# Reshaping a minibinder against a bacterial mRNA interferase

The target was a bacterial mRNA interferase: MVILQGDIYWLHLSEPKGSEPGYSHPVVIISNDSFNISNINTVSVVLLTSNQKWANIIGNVRLLKGEGNLPKSCIANITQITTINKSELGEKIGKLSNSKIEEIIAGINFYIKRRII

The starting minibinder was: DNEDDREVENLVKGFPDYLLEEAIKYLENLLKNIQKYIRKAKKEGASKDELREAYEYERSLQRKLAIVRAEKRRREEEAQQ

All structures and binding changes described here were predicted by computer, with nothing measured at the bench.

## Around the target's N56–G59 loop

The first mutant carried L27V+I34L in the binder's second helix, where L27 packed against target I58 and I34 grazed target L64. As I read the prediction, the pair was a non-event for binding, so the starting design remained the parent sequence. V27 only brushed I58, and L34 stayed at the edge of L64, suggesting that close packing at position 27 mattered little.

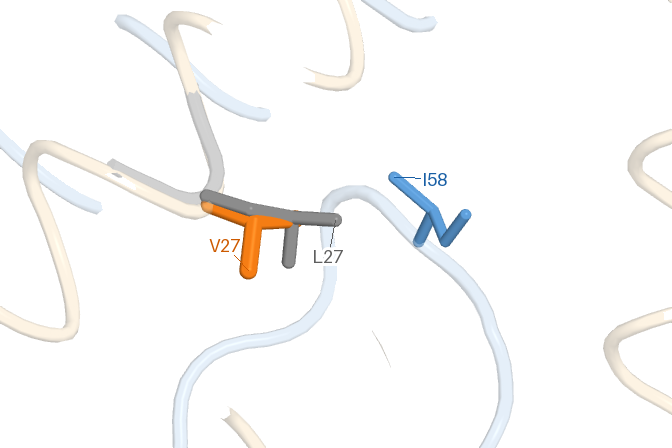
L27V beside target I58, with the old side chain in gray, the new one in orange and the target in blue. These views use one predicted model apiece and draw its polar contacts as dashes; the text goes by what most predictions agree on, which may be fewer bonds.

D4I+K64I replaced two binder residues that lay against target N56: D4 hydrogen-bonded to it, and K64 to the backbone of target A55. In the model, this mutant engaged the target far less strongly than the parent sequence did. Both isoleucines touched N56, and I64 reached target I58, but both hydrogen bonds vanished, along with one from binder E7 to N56. This polar edge probably needed hydrogen-bonding partners.

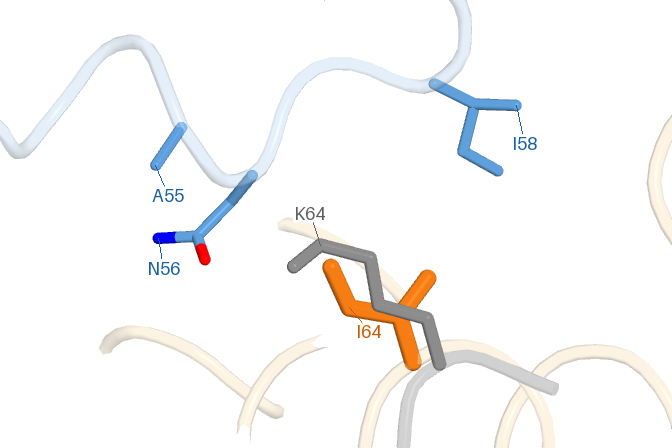
K64I with target A55, N56 and I58.

Next came Y26F+E56D. Binder Y26 rested on target G59, A106 and G107 and hydrogen-bonded to the backbones of G59 and E103, while binder E56 had no steady contact. The pair was predicted to enhance affinity and became the parent sequence. F26 kept the packing without the hydrogen bonds, and D56 stayed off the target. Glycine and alanine leave room for a flat ring, and the hydroxyl may not have repaid the cost of shedding water, although neither substitution was tested alone.

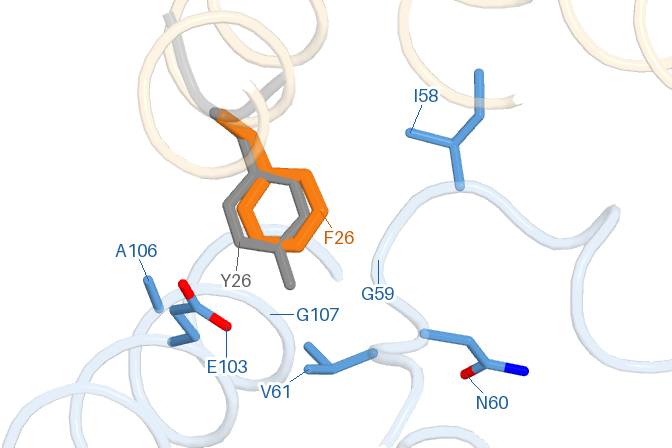
Y26F among target I58, G59, N60, V61, E103, A106 and G107.

## Where the third helix met target R62–K65

F26T+Y57L changed that ring and binder Y57, which lay on target R62 and hydrogen-bonded to its backbone. What followed was a severe impairment of predicted binding. T26 scarcely reached target G59 and F110, and L57 touched R62 without the bond. The smaller side chains likely loosened two anchoring points at once.

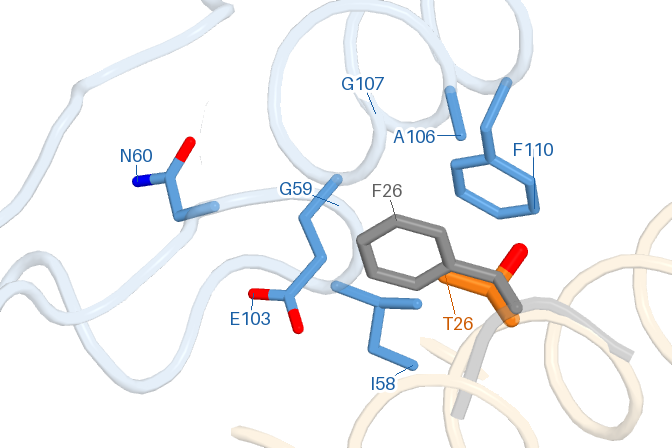
F26T with target residues including G59, A106, G107 and F110.

V8N+E53D altered binder V8, which sat against target N56, and binder E53, which in the current parent sequence hydrogen-bonded to the backbone of target K65. The computed result was a loss for binding. N8 only skimmed target N56–I58, and D53 lost the bond. Aspartate, one carbon shorter than glutamate, may have lacked the reach, though the looser packing at position 8 could also have contributed.

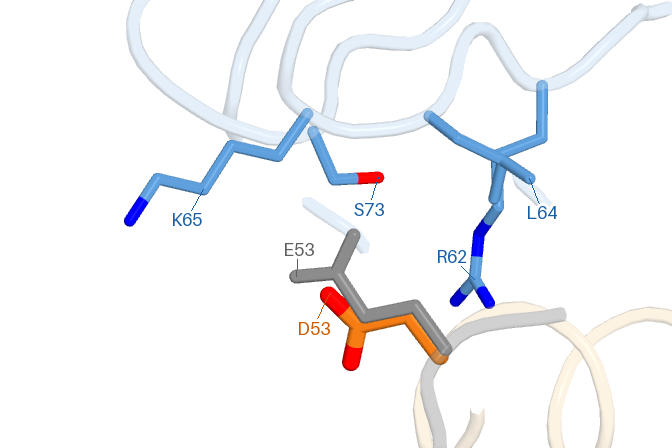
E53D near target R62, L64, K65 and S73.

## Beside target F110 and K113

In L19P+K64Q, the old L19 packed on target F110, while binder K64 by now only brushed target A55 and N56. The mutant was modelled to engage the target less strongly than the parent sequence did. P19 touched target F110 and R115, Q64 made only glancing contacts, and binder F15 came away from F110. Proline may have shifted the beginning of the second helix and the loop before it.

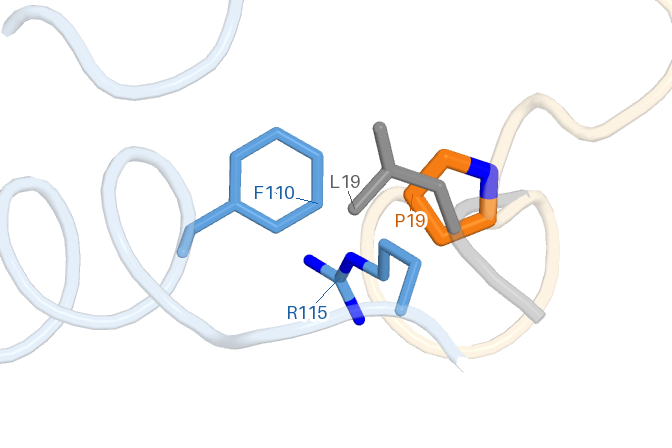
L19P beside target F110 and R115.

E22L+F26Q replaced the ring over target G59, A106 and G107 together with binder E22, which packed on target F110 and K113 and formed a salt bridge with the latter. The pair was predicted to reduce affinity. L22 kept the packing without the salt bridge. Q26 hydrogen-bonded to the backbone of target E103 but packed only on A106, so the new bond probably failed to compensate for the missing ring.

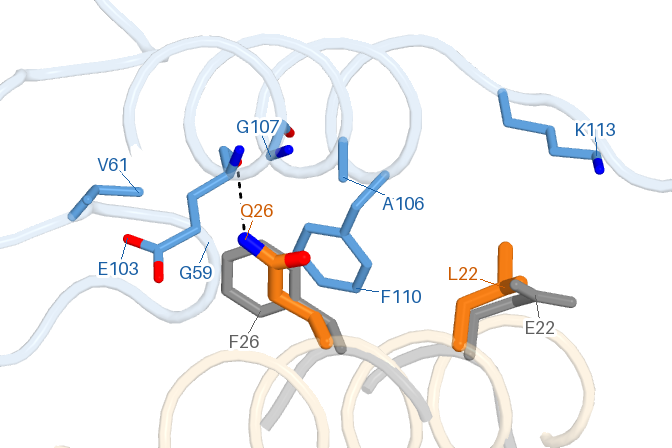
F26Q and E22L with target G59, V61, E103, A106, G107, F110 and K113.

N2E+L19M+E22P changed binder N2, which had no steady contact, and two of the residues lying on target F110. There was no net effect on predicted binding, and the parent sequence was retained. E2 stayed clear of the target, while M19 and P22 both packed on target F110 and R115. The salt bridge to K113 thus appeared dispensable, at least with these contacts in its place.

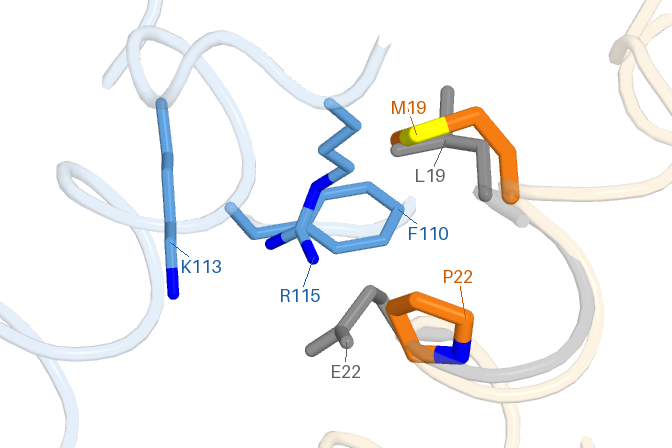
E22P and L19M beside target F110, K113 and R115.

## Along target V61–L64 and E103

Y57F+V68A removed the hydroxyl from the tyrosine bonded to target R62 and trimmed a valine that grazed target I58. I read the prediction as a large loss for binding. F57 still lay on R62 but could not bond to its backbone, A68 had no steady contact, and binder L19 left target F110. The missing hydrogen bond was the likeliest cause, although V68 may also have supported the binder's fold.

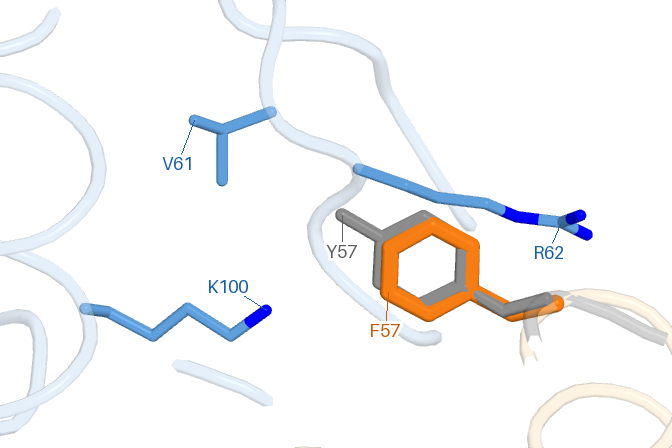
Y57F with target V61, R62 and K100.

E3W+A54W placed tryptophans at binder E3, which had no lasting contact, and A54, which lightly touched target L64. In the model, this mutant held the target far less strongly than the parent sequence did. W3 found no steady partner. W54 packed on L64, but neighbouring binder E53 lost its bond to target K65, perhaps because the bulky ring crowded that stretch of helix.

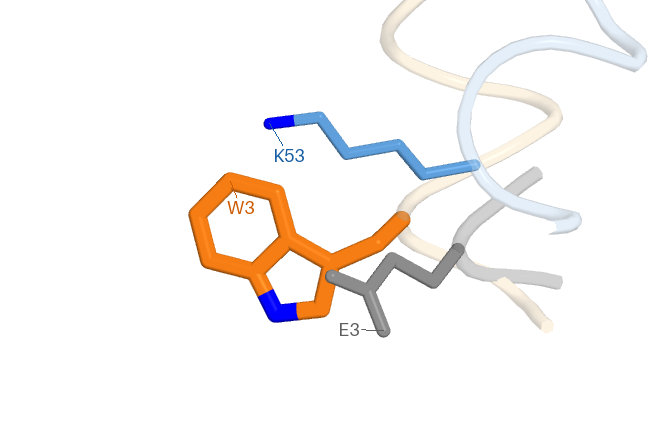
E3W shown with target K53.

Before E7A+L30Y, binder E7 made a salt bridge with target K53 and a hydrogen bond to target N56, and binder L30 rested on target E103. The pair was predicted to reduce affinity sharply. A7 merely packed on N56. Y30 touched target V61 and E103 and bonded to the E103 backbone, yet binder Y57 lost its bond to R62. The larger residue may have disturbed Y57, compounding the loss of E7's polar contacts.

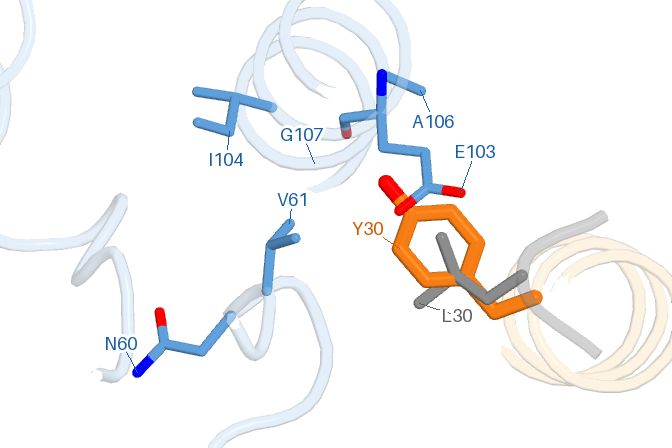
L30Y among target N60, V61, E103, I104, A106 and G107.

D4S+A23D+Y57N changed one residue in each binder helix: D4 bonded to target N56, A23 sat on target F110, and Y57 bonded to target R62. Severe impairment followed in the prediction. No reliable binding arrangement emerged, so new contacts could not be assigned. A charge facing the hydrophobic F110 and the loss of tyrosine's reach were both plausible causes.

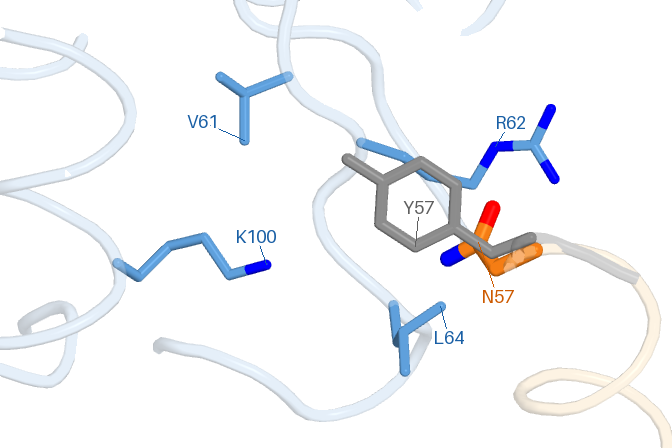
Y57N laid onto the parent sequence's pose, with target V61, R62, L64 and K100.

## Between target G59 and the E103–G107 helix

L19G+F26L+E53M replaced the leucine on target F110, the ring over target G59, A106 and G107, and the glutamate bonded to target K65. By the model's account, this was a heavy loss for binding. G19 hardly met F110, L26 packed on A106 and F110 instead of the glycines, and M53 touched K65 without bonding. Binder Y57 also lost its hydrogen bond, so the damage was probably shared among several sites.

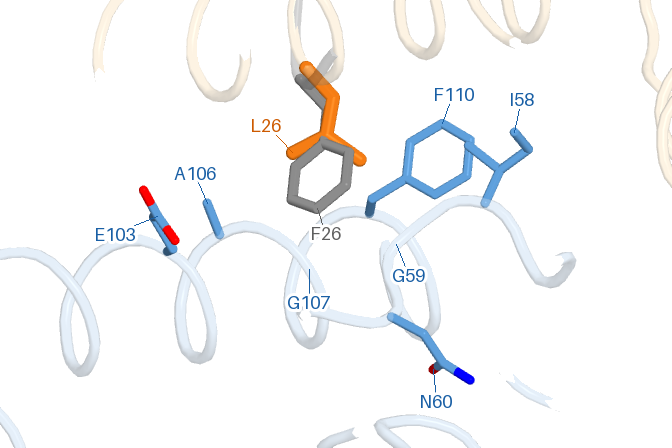
F26L with target residues including G59, A106, G107 and F110.

L30R+I34V exchanged the leucine on target E103 and the isoleucine at the fringe of target L64. The mutant was computed to engage the target much less strongly than the parent sequence did. R30 formed a salt bridge with E103, bonded to the backbones of target N60 and E103, and reached target V61, while V34 had no steady contact. As with tyrosine at position 30, binder Y57 lost its bond to R62. A large residue here seemed to gain contacts at its neighbours' expense.

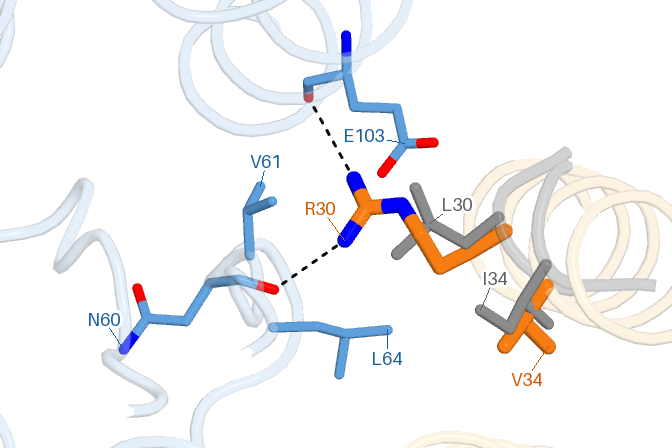
L30R and I34V near target N60, V61, L64 and E103.

L11Y+F26K+A54Y altered the ring at position 26 and two peripheral binder residues, L11 near target N56–I58 and A54 near target L64. The combination was predicted to reduce affinity greatly. The binder could not be placed with confidence, leaving no contacts to explain the result. Lysine may have been ill suited to the ring's nonpolar seat, and the tyrosines may have added crowding.

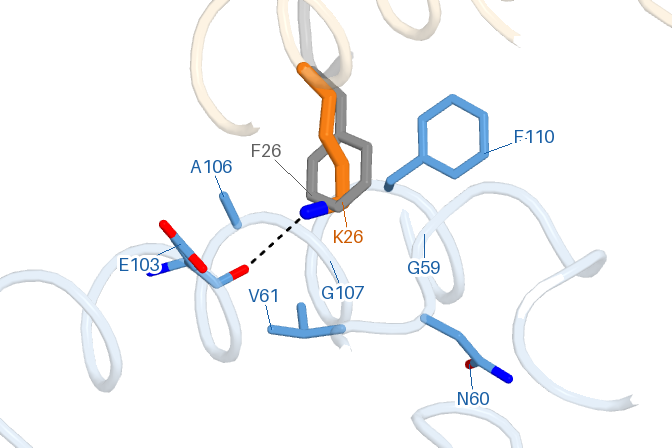
F26K laid onto the parent sequence's pose, with target residues including G59, E103, A106 and G107.

E22P+N29L+K64Q changed the glutamate on target F110 and K113, an asparagine without steady contact, and the lysine skimming target A55 and N56. What followed was an enhancement of predicted binding, and this mutant became the parent sequence. P22 kept both packing partners, L29 brushed target E102, E103 and A106, and Q64 hydrogen-bonded to the A55 backbone. Binder L11, F15 and L19 also gained packing on target I57, I58 and K113, respectively. E22P and K64Q had each appeared earlier in mutants that brought no gain, so the benefit may have depended on N29L or on the combination.

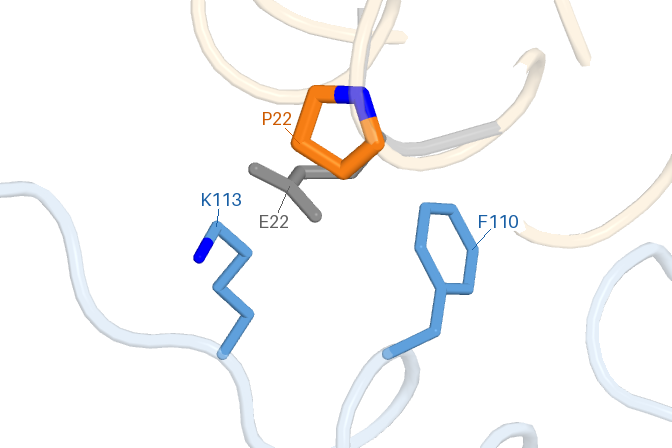
E22P beside target F110 and K113.

F26D+I34V replaced the ring on target G59, A106 and G107 and the isoleucine grazing target L64. As I read the prediction, it was a large loss for binding. D26 barely reached the ring's former partners, and V34 had no steady contact. A short, charged side chain probably covered this surface poorly and may have been repelled by nearby target E103.

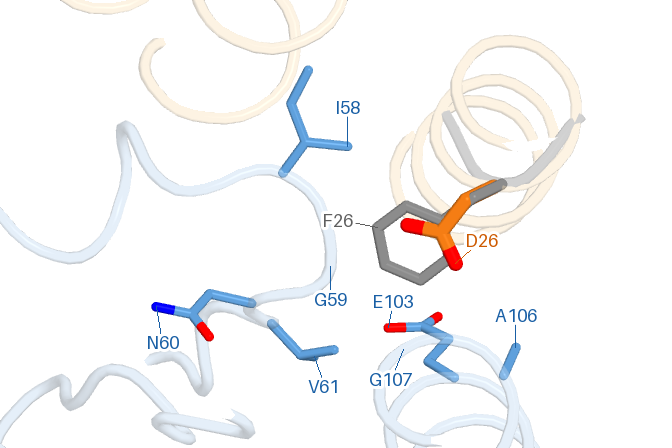
F26D among target I58, G59, N60, V61, E103, A106 and G107.

## The interface as a whole

The best design carried E22P+Y26F+N29L+E56D+K64Q. Its interface was modelled with confidence, and its predicted binding was far better than that of the starting design.

Its sequence was: DNEDDREVENLVKGFPDYLLEPAIKFLELLLKNIQKYIRKAKKEGASKDELREAYDYERSLQRQLAIVRAEKRRREEEAQQ

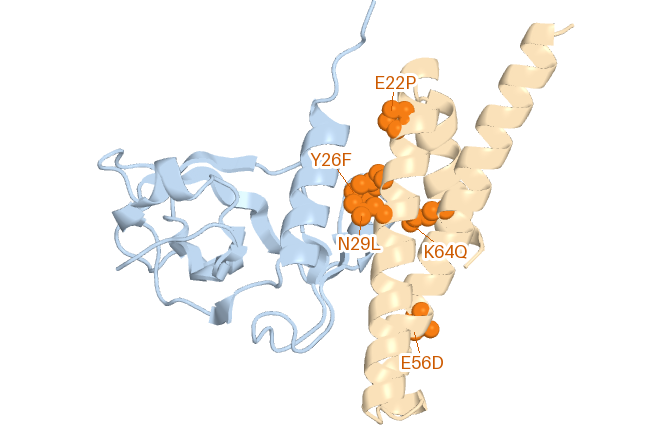
The final complex, with the target in pale blue, the binder in pale orange and the side chains that differ from the start as orange spheres.

Every mutant combined substitutions, so preferences at single positions remain inferences. The predictions favored two aromatic anchors on the binder: phenylalanine at 26, lying over target G59, A106 and G107, and tyrosine at 57, bonding to the backbone of target R62. Every mutant with a nonaromatic residue at 26 fared worse, and every one that lost the Y57 bond fared far worse.

Around those anchors, the predictions favored nonpolar cover for target I57, I58 and F110, supplied by binder L11, F15, L19, P22 and A23, with methionine tolerated at 19. At the edges they favored hydrogen-bonding side chains: binder D4 and E7 for target N56, with V8 packed alongside, Q64 for the backbone of target A55, and the long E53 for target K65 and S73.

They disfavored mutants with glycine or proline at binder position 19, a charge at 23 or 26, isoleucines at 4 and 64, or bulky replacements for L30 and A54. Extra contacts at those last two positions brought no predicted benefit when a neighbour's hydrogen bond to the target backbone was lost along the way.